Student: Which surface of the target, a bacterial thioredoxin domain, does this nanobody cover?

Tutor: A largely nonpolar patch formed by the N-terminal helix, a second helix and a neighbouring strand, with charged residues around its rim. All structures and binding outcomes here are computed, not measured.

Student: The target's sequence is: MLTLETPQQLAEALAQHPGLLLLIGGKDCGVCQVLKPKIASLLVTEFPAMTLAYIDCQASGEVLCGQIGVFSLPVVRVFFHGDSFGELTRVFSMADIKNLLERPYSLCFN

And the starting nanobody is: DVQLVESGGGLVQPGGSLRLSCAASESSSIPSLMAWYRQGPGEQRELVAVIIIRDITVYADSVKGRFTISRDNAKNMVYLLMSNLRPEDTAVYYCNRYKGGPWGQGTQVTVSS

Tutor: We number each chain sequentially, without an antibody numbering scheme. Each design is compared with the reference, the best so far, beginning with this one.

Student: How do I52L, I56L and V58I, all in CDR2, affect the bound state?

Tutor: It is predicted to be stabilised, and this becomes the reference. Leu52 still rests on the target's Leu10 and Ala11, and Ile58 on Pro7 and Gln8. Leu56 keeps the target's Pro7 and Gln67 but loses Ile68, while the binder's Arg97 stops packing against His81. The nonpolar shapes may fit better, though no replacement can be credited individually.

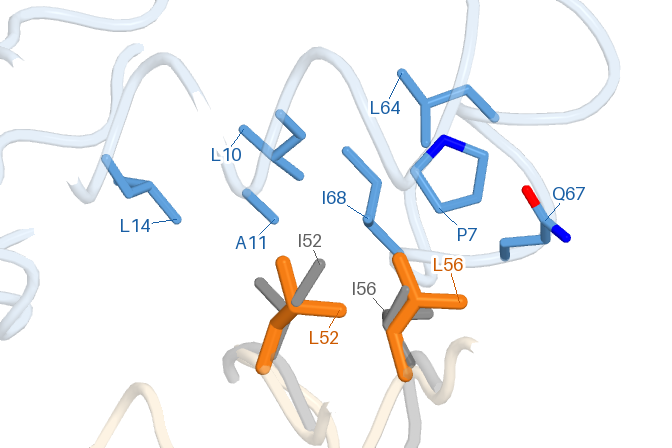
I56L and I52L near the target's Pro7, Leu10, Ala11 and Gln67, with old side chains gray, new ones orange and target residues blue. Each close-up shows one of several predicted models, with close polar atoms joined by dashes; the description keeps to bonds found in a majority of the models.

Student: After R97F in CDR3, is binding more or less avid?

Tutor: Less avid, the prediction suggests. Arg97 hydrogen-bonds to the backbone of the target's His81, which phenylalanine's side chain cannot do. The variant has no reliable pose, so that explanation is an inference.

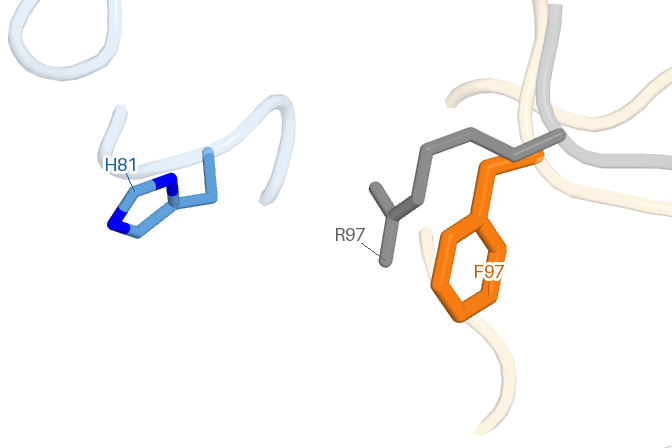
R97F beside the target's His81.

Student: What does I58A do to the thermodynamic favourability of binding?

Tutor: It falls sharply in the prediction, and the pose becomes uncertain. Alanine is probably too short to cover the target's Pro7 and Gln8 as Ile58 does.

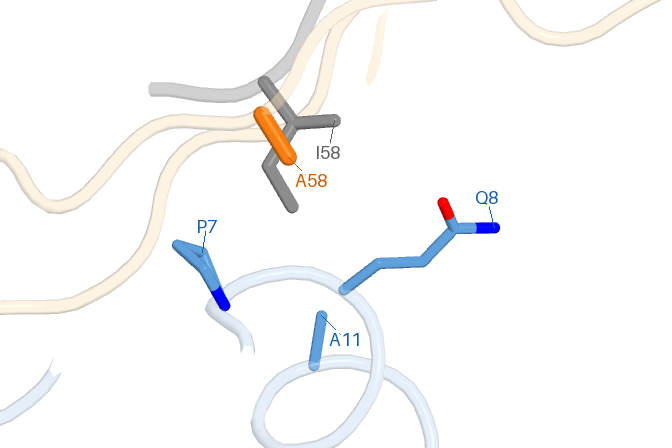
I58A near the target's Pro7, Gln8 and Ala11.

Student: How would you characterise the bound state with S32L, I53D and I58W?

Tutor: Strongly destabilised, as modelled, with no dependable pose. Ser32 in CDR1 loses the hydroxyl that bonds to the target's Asp83, position 53 brings a charge to the target's nonpolar Leu10 and Phe79, and position 58 grows much bulkier. Any of these could contribute.

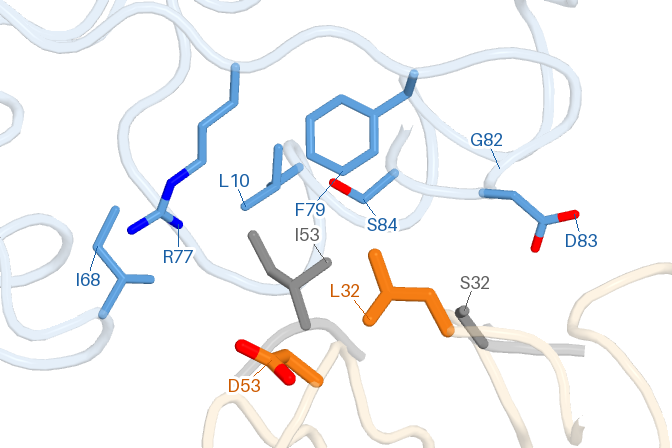
S32L and I53D near the target's Leu10, Phe79 and Asp83.

Student: With S32G alone, does the binder hold more or less avidly?

Tutor: Apparently neither; predicted binding is about unchanged, so the reference stays. Glycine gives up the side-chain contacts with the target's Asp83 but keeps the backbone hydrogen bond, and the binder's Ile53 gains contact with Ile68. The hydroxyl seems dispensable.

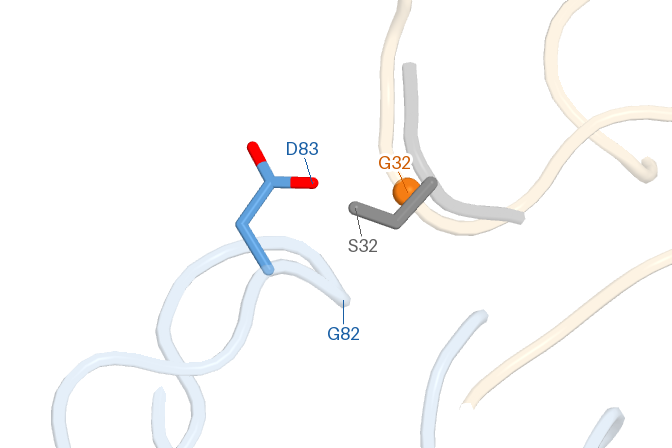
S32G beside the target's Gly82 and Asp83.

Student: How does I53L affect the favourability of binding?

Tutor: It is predicted to rise, making this the reference. Ile53 lay against the target's Leu10 and Phe79; Leu53 lies against Ile68 and Phe79, perhaps fitting better because it branches farther from the backbone. The binder's Leu33 also gains contact with Ala11, and its Arg54 is no longer close to the target's like-charged Arg77.

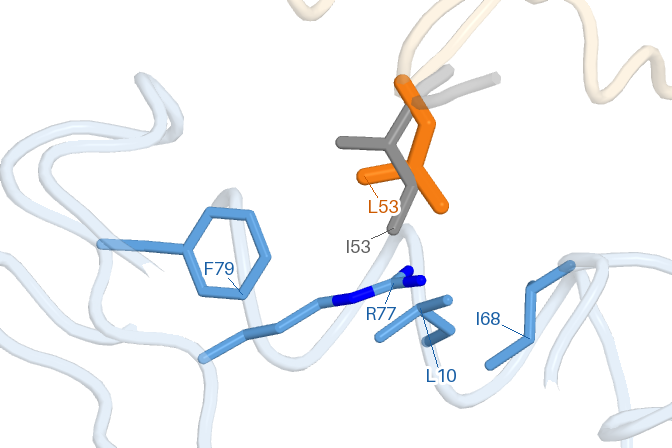
I53L among the target's Leu10, Ile68, Arg77 and Phe79.

Student: What is the impact of L33T, I58W and K99Y on the bound state?

Tutor: A large predicted destabilisation, without a trustworthy pose. In the reference, Leu33 in CDR1 covers the target's Ala11, Leu14 and Ala15, and Lys99 in CDR3 forms a salt bridge with Glu12. Threonine offers less nonpolar surface, tyrosine lacks the charge, and tryptophan may crowd the target's Pro7, but these effects cannot be separated here.

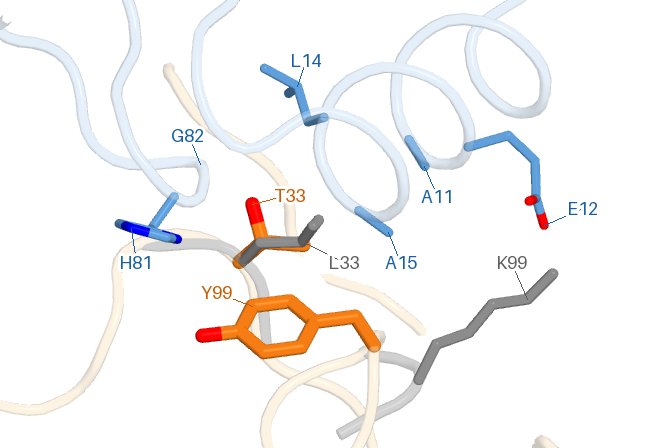
K99Y and L33T, laid onto the earlier design's pose, near the target's Glu12, Leu14 and Ala15.

Student: Does R97F make binding more or less avid on this reference?

Tutor: Less avid again, by prediction. The hydrogen bond to the backbone of the target's His81 disappears, and Phe97 finds no lasting contact to compensate.

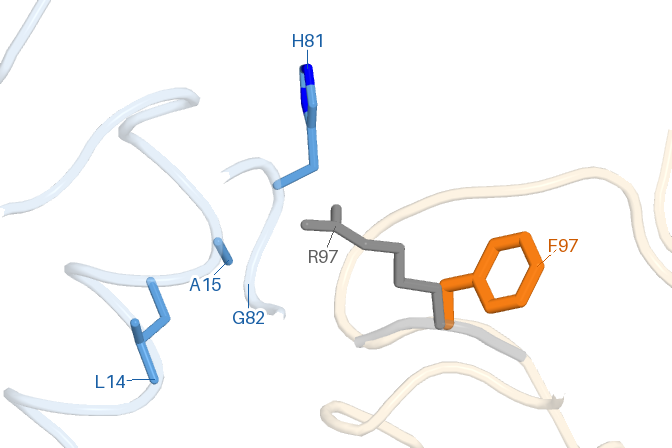
R97F near the target's His81 and Gly82.

Student: How favourable is binding with L52I, I58V and K99G?

Tutor: Far less favourable, as computed, and the pose is unresolved. Two replacements restore starting residues against the target's N-terminal helix, while glycine removes the side chain that pairs with its Glu12. Poorer packing and the missing charge could both matter.

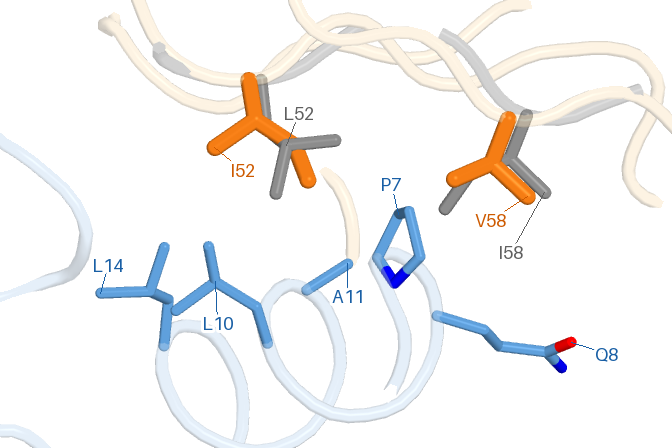
L52I and I58V near the target's Pro7, Gln8, Leu10 and Ala11.

Student: What does S29Y in CDR1 do to the bound state?

Tutor: It is essentially unaltered in the prediction, so Ser29 stays. Serine has no persistent target contact, whereas tyrosine hydrogen-bonds to the target's Asp83. A bond at the rim may earn little because water competes for it.

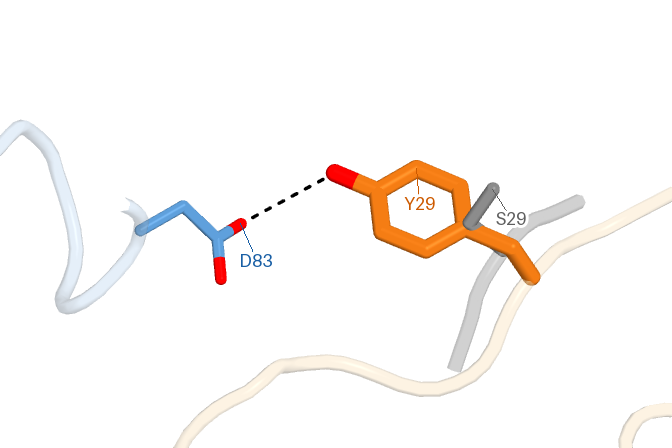
S29Y beside the target's Asp83.

Student: And S32G, now with Leu53 present: more or less avid?

Tutor: Neither, it appears from the model. Again only the backbone bond to the target's Asp83 survives, and that seems sufficient. The reference keeps Ser32.

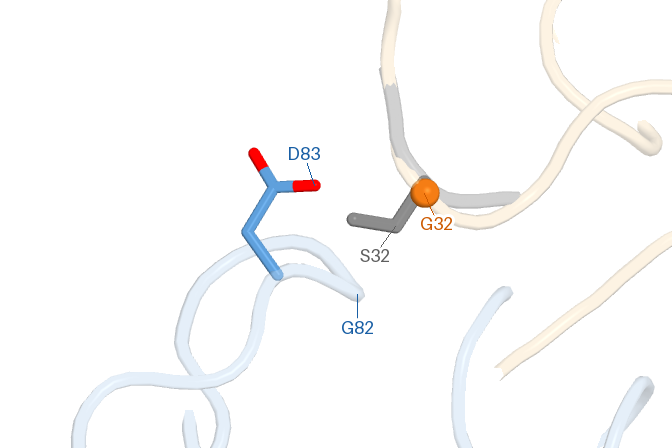
S32G next to the target's Gly82 and Asp83.

Student: How is favourability affected by L52I, Y98F and K99L?

Tutor: It is predicted to drop steeply, leaving no convincing pose. Tyr98 in CDR3 rests on the target's Ala11 and Ala15. Phenylalanine keeps that ring, but Leu99 cannot form the salt bridge to Glu12, and position 52 changes shape too. This does not tell us whether the tyrosine hydroxyl matters.

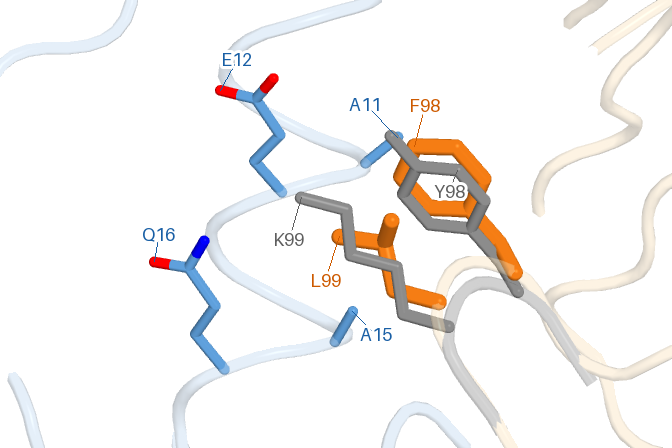
Y98F and K99L near the target's Ala11, Glu12 and Ala15.

Student: How does the bound state respond to I58V alone?

Tutor: It is modelled as destabilised. Valine still touches the target's Pro7 and Gln8, but with one carbon fewer it probably covers them less well. That fits alanine's larger penalty, and suggests V58I contributed to the first design's gain.

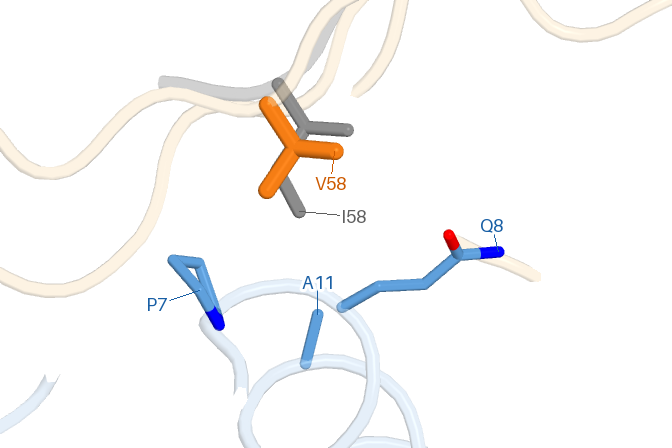
I58V near the target's Pro7 and Gln8.

Student: After L52I, I58D and R97K, is binding more or less avid?

Tutor: Much less avid, according to the prediction, with no settled pose. Aspartate puts a charge where Ile58 covers the target's Pro7, lysine may miss Arg97's bond to the target's His81, and position 52 is reshaped. Their shares of the loss are unknown.

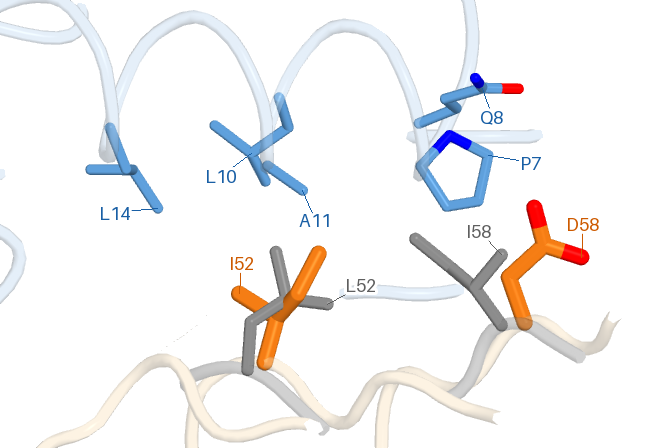
L52I and I58D near the target's Pro7, Gln8, Leu10 and Ala11.

Student: What happens to favourability with Y98N?

Tutor: The computed value falls a long way, and the pose is in doubt. The target's Ala11 and Ala15 offer a flat, nonpolar stretch of helix, which a broad ring probably covers better than small, polar asparagine can.

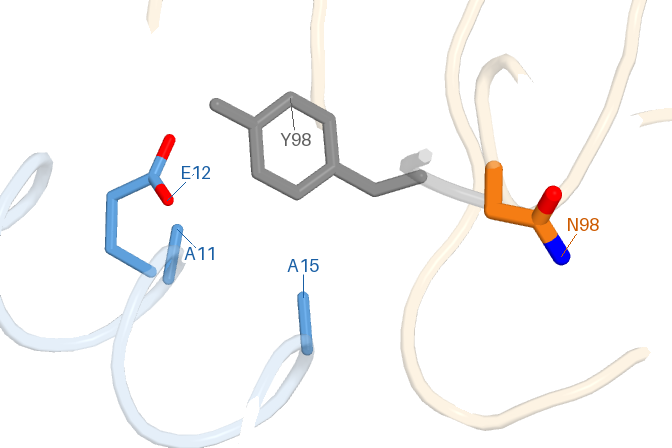
Y98N, laid onto the earlier design's pose, near the target's Ala11 and Ala15.

Student: How would you describe the bound state after L33R, L53I and Y98R?

Tutor: Greatly destabilised in the prediction, with no reliable pose. Two arginines replace side chains covering the nonpolar face around the target's Ala11 and Ala15, where burying charge is presumably costly. Position 53 also reverts to the less favoured isoleucine, so the blame cannot be narrowed down.

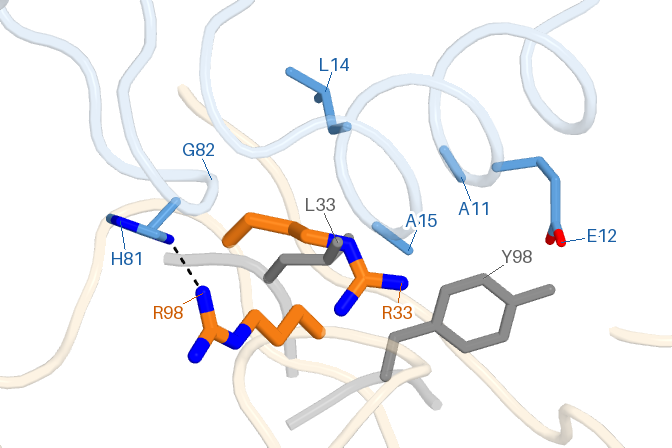
L33R and Y98R near the target's Ala11, Leu14 and Ala15.

Student: Does K99Y by itself give more or less avid binding?

Tutor: Far less avid, the model suggests, and the pose is unclear. Tyrosine cannot reproduce Lys99's salt bridge with the target's Glu12. Every design lacking this lysine is predicted to fare much worse, consistent with that charge pairing being important.

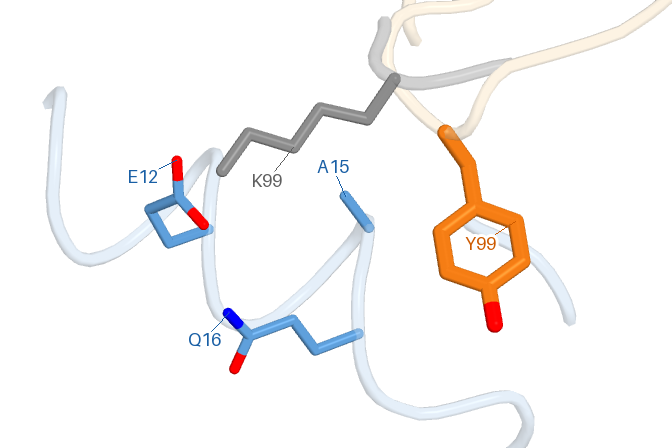
K99Y, laid onto the earlier design's pose, near the target's Glu12 and Ala15.

Student: How does L53F change the favourability of binding?

Tutor: It is predicted to go up, and this becomes the reference. Phe53 keeps leucine's contacts with the target's Ile68 and Phe79 and also reaches Leu10, Leu14, Leu22 and Arg77, apparently filling a pocket between the helices and the sheet. The binder's Arg54 gains a hydrogen bond to the backbone of the target's Gly69 and a salt bridge with Glu87, though it nears Arg77 again. The binder's Leu33 loses its contact with Ala11.

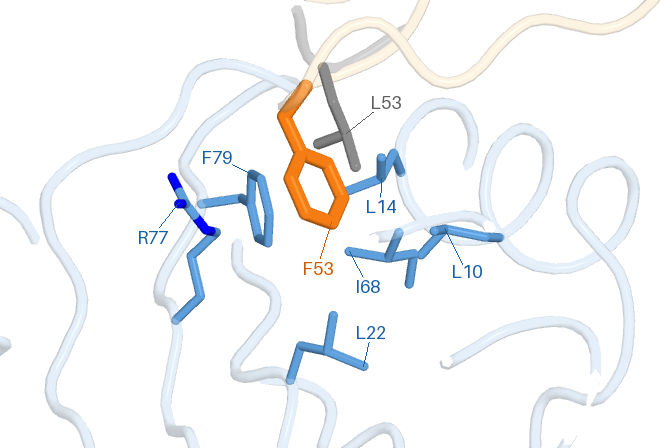
L53F among the target's Leu10, Leu14, Leu22, Ile68, Arg77 and Phe79.

Student: What is the impact of L52I, F53I and Y98R on the bound state?

Tutor: It is predicted to be severely destabilised, with no secure pose. The rings filling the target's pocket and covering its Ala11 and Ala15 both go, and position 52 is reshaped. The lost packing is a plausible cause, though no single replacement is isolated.

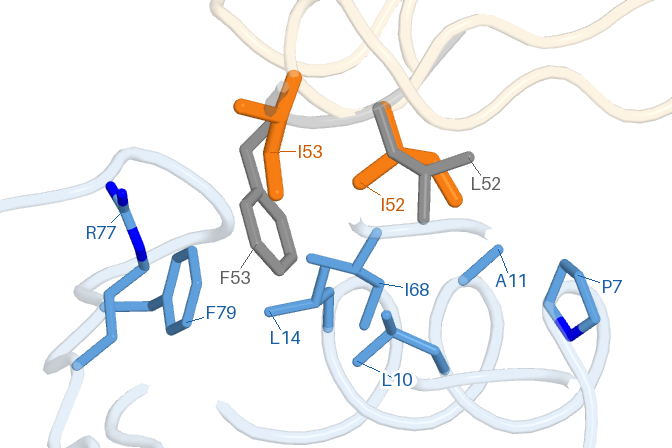
F53I and L52I, laid onto the earlier design's pose, near the target's Leu10, Ala11, Ile68 and Phe79.

Student: Which design is best overall?

Tutor: The one carrying I52L, I53F, I56L and V58I, predicted to bind far better than the start, with a confidently modelled interface. Its sequence is: DVQLVESGGGLVQPGGSLRLSCAASESSSIPSLMAWYRQGPGEQRELVAVILFRDLTIYADSVKGRFTISRDNAKNMVYLLMSNLRPEDTAVYYCNRYKGGPWGQGTQVTVSS

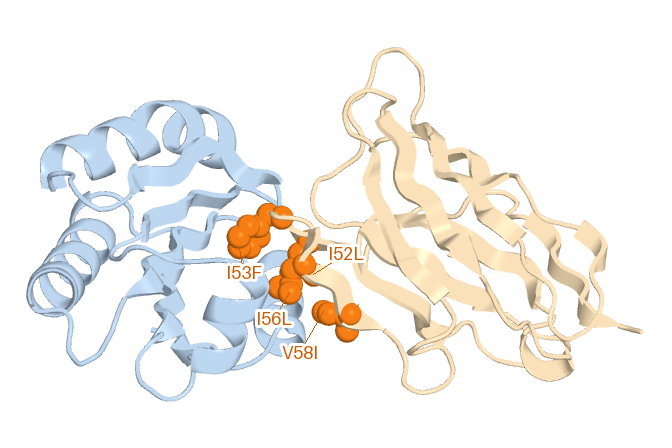
The whole final complex, with the target pale blue, the binder pale orange and side chains differing from the start as orange spheres.

Student: So what does this target want from a binder?

Tutor: The predictions favour nonpolar packing bordered by specific polar contacts. They prefer phenylalanine at binder position 53, in the pocket lined by the target's Leu10, Ile68 and Phe79, and isoleucine at 58, over Pro7 and Gln8. Tyr98's ring suits the target's Ala11 and Ala15. Leucines at 33, 52 and 56 complete the patch, though none is tested alone.

At the rim, they favour Lys99 opposite the target's Glu12, and Arg97, which bonds to the His81 backbone and, in the final design, pairs with Asp83. Binder position 32 tolerates glycine, and an extra hydrogen bond from 29 brings no clear gain. They disfavour shrinking 58 or 98 and putting aromatics at 97 or 99. Charges on the nonpolar patch also look best avoided, although that evidence comes only from combined replacements.